Mutating a nanobody against a ChrR-like cupin

The starting design was a nanobody (VHH) with its CDR3 loop set against the strands and neighbouring loops of a ChrR-like cupin domain-containing protein from Sphingomonadaceae. Every binding outcome here was computed from a predicted structure, and nothing was measured.

Target sequence: MKHKDIFARDIEWIAGDEGVRFAQFLLDPNDAEESPAVILAKFEPGEEIHPHTHACNYLEYIVQGSQKVGKINFEAGDVRWAAAGTGYGPIKIGLEGCTVLIVFETASKSAPILLGKARGLAAAAQ

Starting nanobody: EVQVVESGGGLVQPGGSLRLSCAASGFKYPFSKYQIGWYRQAPGNQHERVAIITPYGDTDYPDSVKGRFTISRDNAKNTGYLQMNSLKSEDTAVYYCATFRFEGPFIVKEYWGQGTQVTVSS

A model of the two together, with the target as the first chain:
């Protein structure tokens, strides 16, 4: 088991119900629980991601498109790091969509924990 | 139409108990596939997570309520519960039930109730 090549055309995408699709790559496939996980994700234009956290450290690199957190814009090339337990969001996906590469320290701790409603709770009201 | 409705809030004295209920209906997937969380917000504060229960029964609580609050669920009744014991004045808040489903690291669906007021005061 020296290496594995995965070409873009051969990536198996998992399509979510709500405007995201993703692929997961384990850094150590022989230890699926403790391995770092790399997630390549594509978000549809205009999506909003509510505030959440994860139980491990993670880093997000913007590959393409844009996203906004509060008044801060992130574009291709930008990096955002978060410590385990740190809340982040809401995140508004730009009108061109957003492709991100996310590195989770530990695959088994990557499941999201919802922190609360998006900052636009009043905006969801009439 | 999906609905999530809290009930069971009210006025209690310090040291008292309340049991909140979270009734869910209209989900496209079985209720058992959703994670349930209870959240609270006091005036001037951000939302605080107070309990979650996974589809598999695992629970998590912050230190501020651990040992006093217990989350549970009855999947046959599409209902989640929060048992709150040894209530303190700092527990006064609007309590919200939220349900959500995730795929990998992403929340793909979430629904929030309108909240129920809990007031702990003498």
């Amino acid at each position: 088991m020296k290496h594995k090549d995965i070409f873009a055309r051969d990536i198996e995408w998992i399509a979510g119900d709500e405007g995201v699709r993703f692929a997961q790559f384990l850094l150590d496939p022989n230890d699926a629980e403790e391995s770092p996980a790399v997630i390549l994700a594509k978000f549809e234009p205009g999506e909003e991601i509510h505030p959440h956290t994860h139980a491990c450290n993670y880093l997000e690199y913007i590959v393409q498109g844009s996203q906004k957190v509060g008044k801060i814009n992130f574009e291709a090339g930008d990096v955002r790091w978060a410590a385990a337990g740190t809340g982040y969001g809401p995140i508004k996906i730009g009108l061109e969509g957003c492709t991100v590469l996310i590195v989770f320290e530990t695959a088994s701790k990557s499941a999201p924990i919802l922190l609360g409603k998006a900052r636009g709770l009043a905006a969801a009201a009439q | 139409e999906v609905q999530v409705v809290e009930s069971g809030g009210g006025l209690v004295q310090p040291g008292g108990s309340l049991r909140l209920s979270c009734a869910a209906s209209g989900f496209k997937y079985p209720f058992s596939k959703y994670q349930i969380g209870w959240y609270r917000q006091a005036p001037g504060n951000q939302h605080e997570r107070v309990a979650i229960i996974t589809p598999y029964g695992d629970t998590d609580y912050p230190d501020s309520v651990k040992g006093r609050f217990t989350i549970s669920r009855d999947n046959a009744k599409n209902t989640g519960y929060l048992q709150m014991n040894s209530l303190k004045s700092e527990d006064t808040a609007v309590y919200y039930c939220a349900t959500f489903r995730f795929e990998g690291p992403f929340i793909v669906k979430e629904y929030w109730g309108q909240g129920t007021q809990v007031t702990v005061s003498s």

Residues are numbered sequentially along each chain, not by an antibody scheme. In CDR3, P105 and F106 rested on a hydrophobic surface that included the target's V20, F22, I39, F43, I102 and F104. The binder's R101 and K109 formed salt bridges with target D17 and E18, respectively. Other CDR3 residues, together with CDR2 and the framework, lay along the target's A111–K117 loop. Each mutant was built on the best design so far, called the template, and compared with it.

1. I52→Y/G104→F. Binder I52, in CDR2, lay against target I113, while G104, in CDR3, grazed target F22, A111 and P112. The mutant came out behind in the prediction. It could not be placed reliably on the target. Either new ring may have been too bulky for its site.

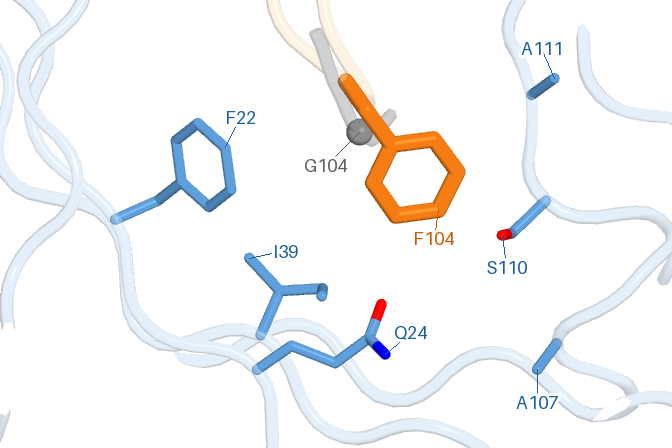
Binder G104→F near target F22, I39 and A111, with the old side chain in gray, the new one in orange and target residues in blue. Each close-up shows one of several predicted models, with close polar atoms joined by dashes; the text counts only contacts that most of the models share.

2. I107→E. This CDR3 isoleucine touched target P112 and L114. The prediction put the mutant far behind, with no dependable binding pose. A charged carboxylate was probably a poor substitute beside two nonpolar side chains.

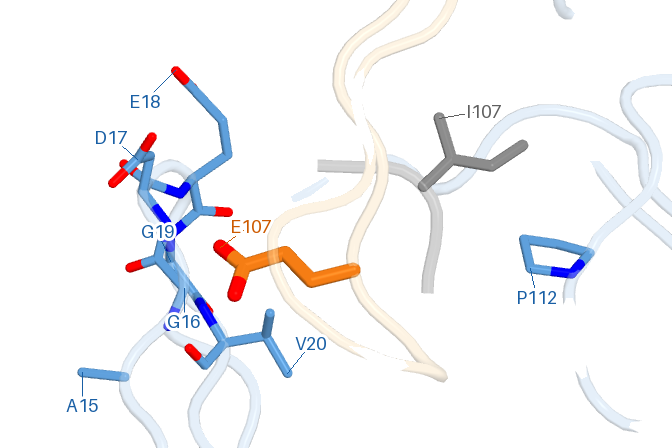
Binder I107→E, overlaid on the template's pose, with target A15–V20 and P112.

3. F100→W/K109→N. In CDR3, F100 rested on target L114, and K109 made the salt bridge to target E18. This pair came out far ahead in the prediction and became the template. W100 kept the L114 contact, and N109 hydrogen-bonded to E18 through both backbone and side chain. In CDR1, K28 gained a salt bridge to target D17, and Y29 settled against the same residue. The broader ring and the new hydrogen bonds could each have helped, but their effects were not separated.

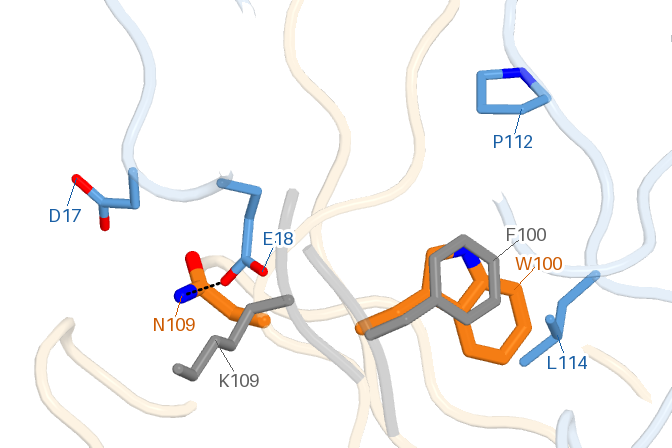
Binder F100→W/K109→N with target D17, E18, P112 and L114.

4. I52→Y/F106→Y. Binder I52 now only brushed target I113, whereas F106 sat among target V20, F22, I39, A41, F43 and I102. In the prediction, the mutant fell behind. Y52 made fuller contact with I113. Y106 kept F43 and I102 but exchanged its other partners for target I49 and H52. Its hydroxyl may have been unwelcome in the hydrophobic pocket, although Y52 could also have contributed.

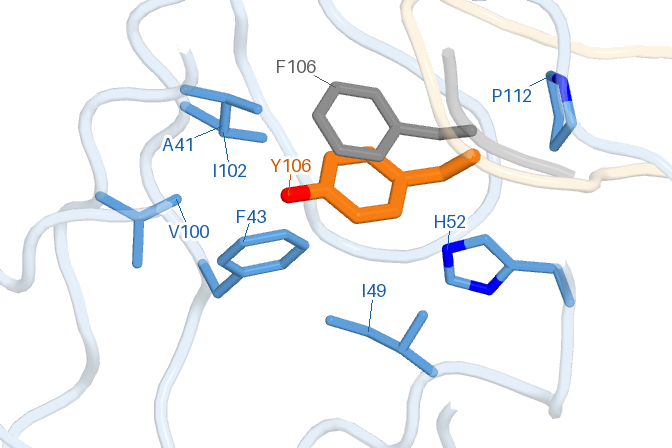
Binder F106→Y among target F43, I49, H52 and I102.

5. K28→T/N109→P. Binder K28 paired with target D17, and N109 hydrogen-bonded to target E18. The mutant came out far behind, and the prediction found no convincing placement for it. Threonine has no positive charge and proline no backbone NH, so both mutations plausibly cost polar bonds to this acidic loop.

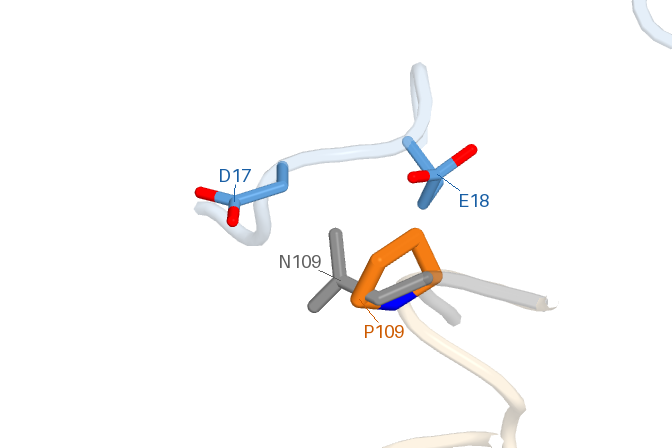
Binder N109→P, overlaid on the template's pose, beside target D17 and E18.

6. W100→D. The binder's tryptophan leaned on target L114. This mutation alone left the design far behind in the prediction, with its pose uncertain. A short, charged side chain presumably could not cover the leucine as the indole ring had.

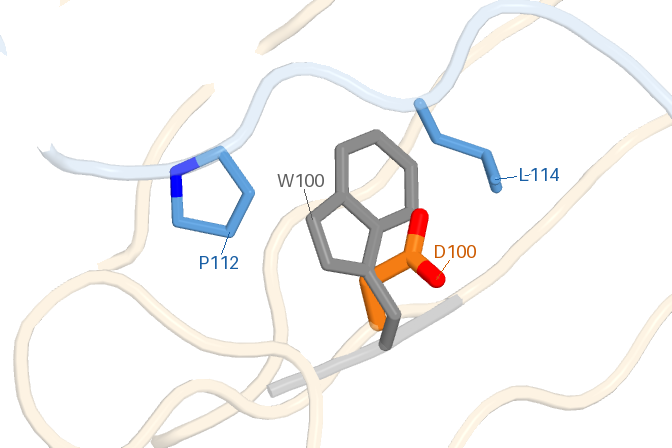
Binder W100→D, overlaid on the template's pose, with target P112 and L114.

7. G104→Y. The binder's glycine made only glancing contact with target F22, A111 and P112. Tyrosine came out far behind in the prediction. No reliable complex emerged, as with the phenylalanine-bearing mutant 1, which suggested too little room here for an aromatic ring.

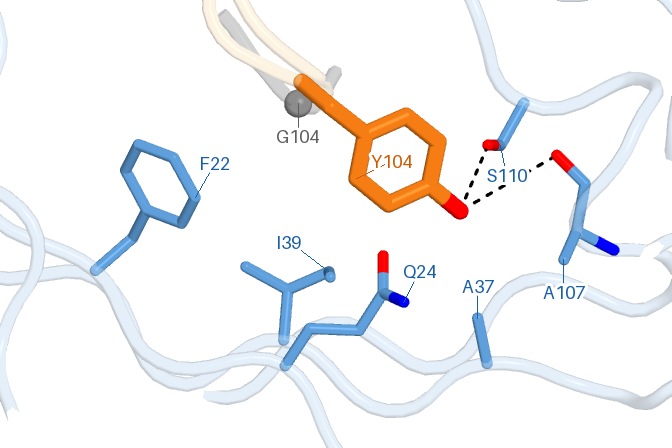
Binder G104→Y near target F22, Q24, I39 and S110.

8. P105→Y/I107→S. Binder P105 sat on target I39 and F104, and I107 on target P112 and L114. The prediction ranked this mutant far behind and gave it no trustworthy pose. Losing proline may have loosened the CDR3 turn, while serine offered little nonpolar surface in place of isoleucine.

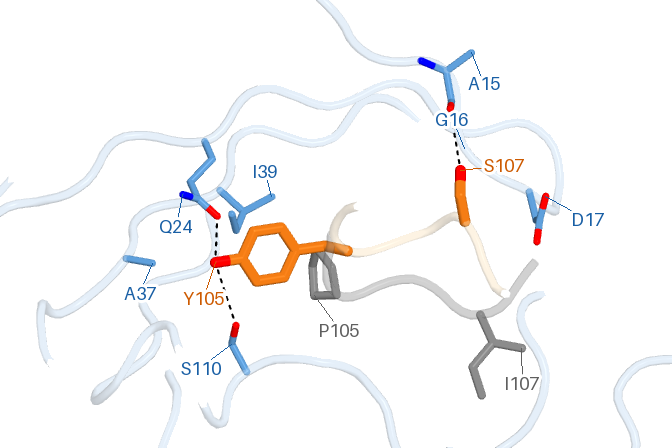
Binder P105→Y/I107→S with target A15–D17, I39 and S110.

9. P105→L/E110→I. Binder P105 touched target I39 and F104, while E110 hydrogen-bonded to target H50 and lay against H50 and L114. The pair finished far behind in the prediction. Both new side chains kept those neighbours, and L105 also reached target S110, but I110 could not form the hydrogen bond. Binder R101 also lost its salt bridge to target D17. The missing polar bonds or an altered loop shape could have been responsible.

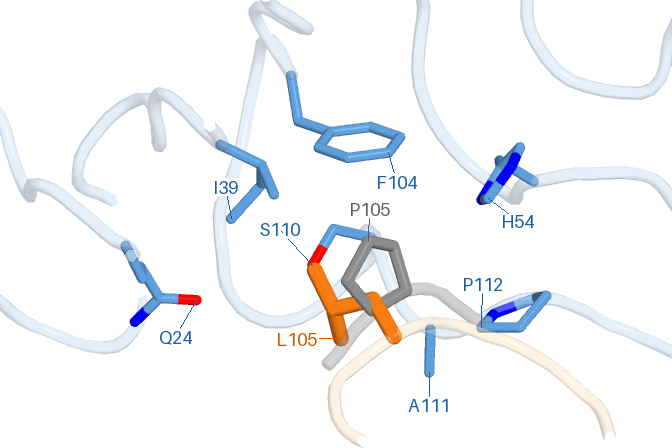
Binder P105→L beside target I39, F104 and S110.

10. F102→Y/V108→Q. In CDR3, F102 contacted target A111 and P112, and V108 contacted target E18. The mutant came out ahead in the prediction, and both mutations joined the template. Y102 kept the same partners, while Q108 met target G16 and hydrogen-bonded to the backbone of D17 and E18. Binder N109 gave up one bond to E18. The contacts pointed to the glutamine amide as the likelier source of the gain, though it was not tested alone.

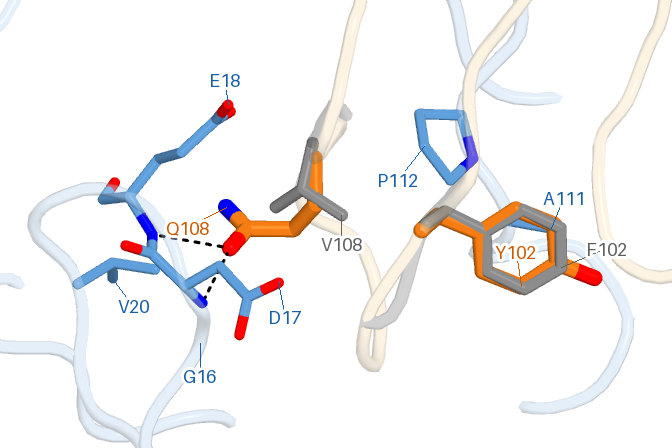
Binder F102→Y/V108→Q with target G16–E18, A111 and P112.

11. W100→T/N109→T. Binder W100 covered target L114, and N109 now hydrogen-bonded to both target D17 and E18. With two threonines, the design dropped far behind in the prediction. T100 scarcely reached L114, and T109 only skimmed D17. The short, branched side chains seemed unable to span these gaps.

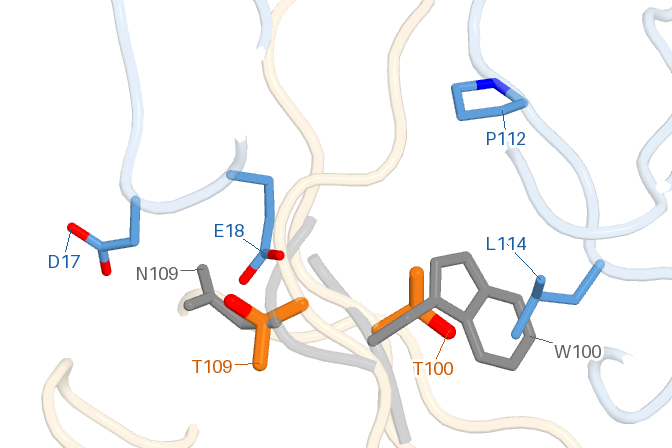
Binder W100→T/N109→T with target D17, E18, P112 and L114.

12. P105→I/N109→Y. Binder P105 nestled against target I39, F104 and S110, and N109 held target D17 and E18. This mutant came out far behind in the prediction. Its pose was too uncertain for contacts to explain the result, though a changed turn or crowding at the acidic loop was possible.

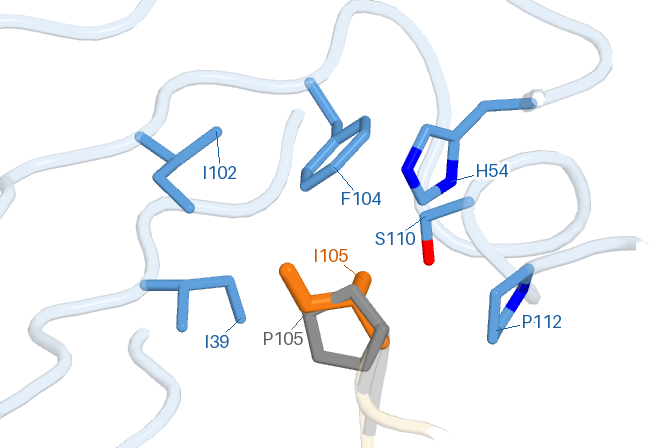
Binder P105→I among target I39, H54, F104 and S110.

13. N109→T/E110→D. Binder N109 bonded to target D17 and E18, and E110 to target H50. The prediction placed the pair far behind. T109 made only faint contact with D17, and D110 kept target L114 but lost H50. The salt bridge from binder K28 to D17 also disappeared. Side-chain length and geometry apparently mattered here as well as polarity.

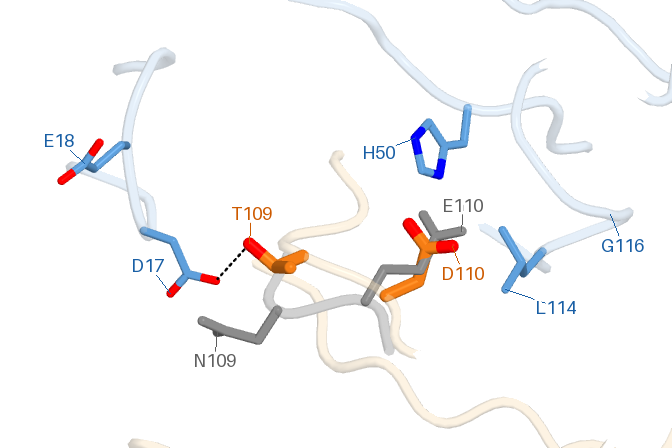
Binder N109→T/E110→D with target D17, E18, H50 and L114.

14. G104→S. The binder's glycine still lay just within reach of target F22, A111 and P112. Serine came out ahead in the prediction and was carried into the template. It pressed against F22. Elsewhere, binder Q35 gained a hydrogen bond to the backbone of target P112, and framework Y39 and R49 met target G116 and I113, although CDR1 lost bonds to target D17. Serine probably filled a space too small for the rings tried earlier.

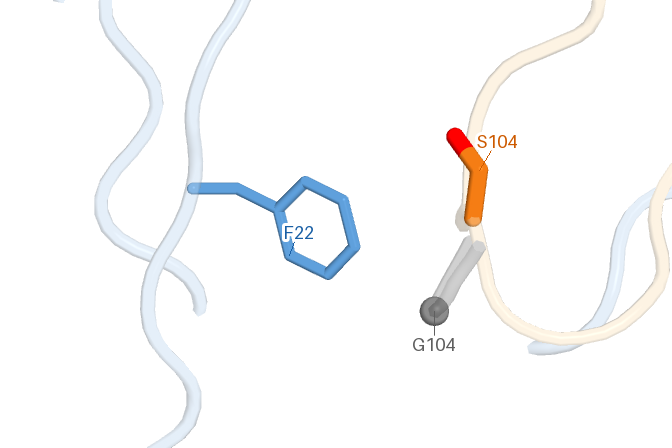
Binder G104→S next to target F22.

15. W100→Y. In this template, W100 hydrogen-bonded to the backbone of target P112 and lay across I113 and L114. The mutant came out far behind in the prediction. Y100 bonded to the backbones of both P112 and L114, but no longer touched I113. Binder I107 lost its packing against target H50, and Q108 lost contacts with target D17 and I49. The extra hydrogen bond apparently could not make up for the fit of the larger indole.

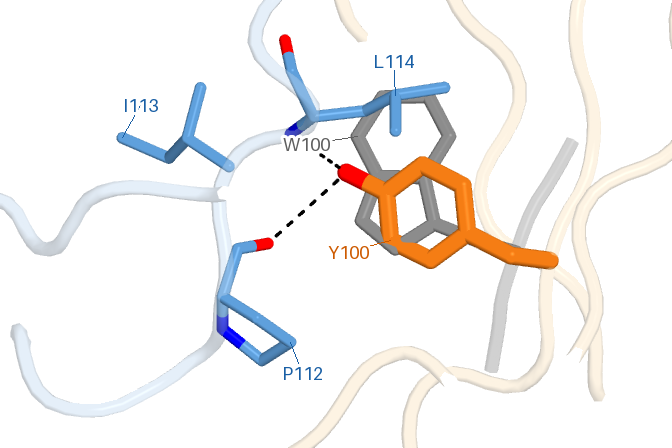
Binder W100→Y along target P112, I113 and L114.

16. Q35→Y/N109→Y. Q35, in CDR1, bonded to the backbone of target P112, and binder N109 to target D17 and E18. The two tyrosines left the mutant far behind in the prediction. Y35 touched target A111 without the P112 bond, and Y109 lay against both acidic residues but bonded only to E18. Trading amide hydrogen bonds for ring contacts may have been the cost.

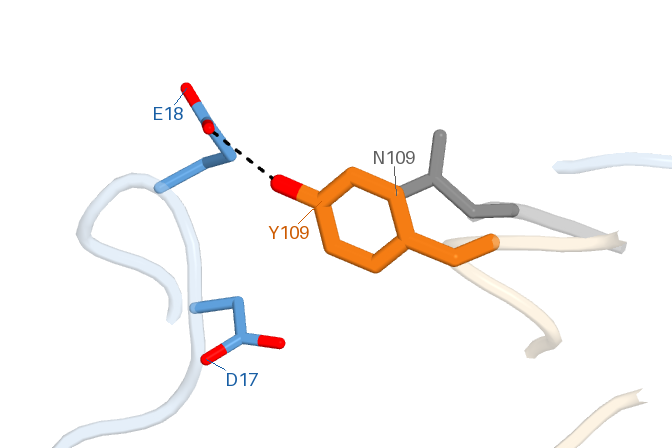
Binder N109→Y beside target D17 and E18.

17. S104→G/E110→D. Binder S104 touched target F22, and E110 engaged target H50 and L114. In the prediction, this combination ended far behind. Restoring glycine weakened the F22 contact, and binder Q35 and W100 lost their bonds to target P112. D110 kept the H50 hydrogen bond this time but sat close to target E18. Repulsion between the two carboxylates may have compounded the loss of serine.

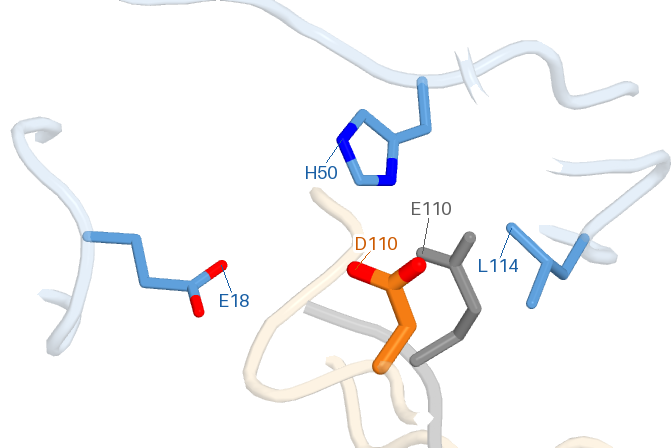
Binder E110→D with target E18, H50 and L114.

18. I107→T/Q108→L. Binder I107 touched target H50, H52, P112 and L114. Q108 lay against target D17, V20 and I49 and bonded to the backbone of D17 and E18. Both also bonded to H50 through their own backbones. The mutant came out far behind in the prediction, without a credible pose. Each mutation likely mismatched its site, with threonine reducing nonpolar packing and leucine lacking the hydrogen-bonding amide.

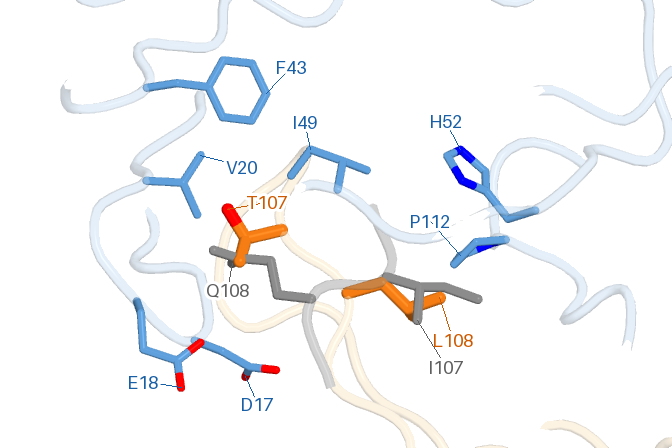
Binder I107→T/Q108→L, overlaid on the template's pose, with target D17, E18, V20, I49, H52 and P112.

The best design was mutant 14, which carried F100→W/F102→Y/G104→S/V108→Q/K109→N. It came out far ahead of the starting nanobody in the prediction, and its interface was modelled with confidence.

Final nanobody: EVQVVESGGGLVQPGGSLRLSCAASGFKYPFSKYQIGWYRQAPGNQHERVAIITPYGDTDYPDSVKGRFTISRDNAKNTGYLQMNSLKSEDTAVYYCATWRYESPFIQNEYWGQGTQVTVSS

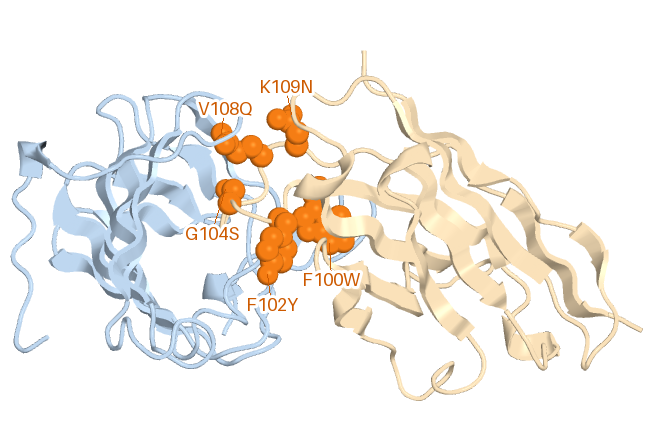
The whole final complex, with the target in pale blue, the binder in pale orange and side chains that differ from the start as orange spheres.

For this target, the predictions favor a CDR3 with a hydrophobic tip. Binder P105 and F106 cover the strand surface around target F22, I39 and F43, and I107 lies between target H50, H52, P112 and L114. Beside them, binder position 104 does best with a small serine. Along the target's P112–K117 loop, the predictions favor tryptophan at binder position 100, with supporting contacts from Q35 and framework Y39 and W112.

At the target's acidic D17 and E18, the favored design offers the neutral amides of Q108 and N109 alongside a salt bridge from R101, while its E110 reaches target H50. The preferences at binder positions 105, 106 and 108–110 are less certain, as is the value of Y102, because they rest on double mutants.

The predictions argue most directly against aspartate or even tyrosine in place of binder W100, an aromatic ring at 104 and a negative charge at 107. Every mutant that replaced binder P105, N109 or E110 also came out far behind.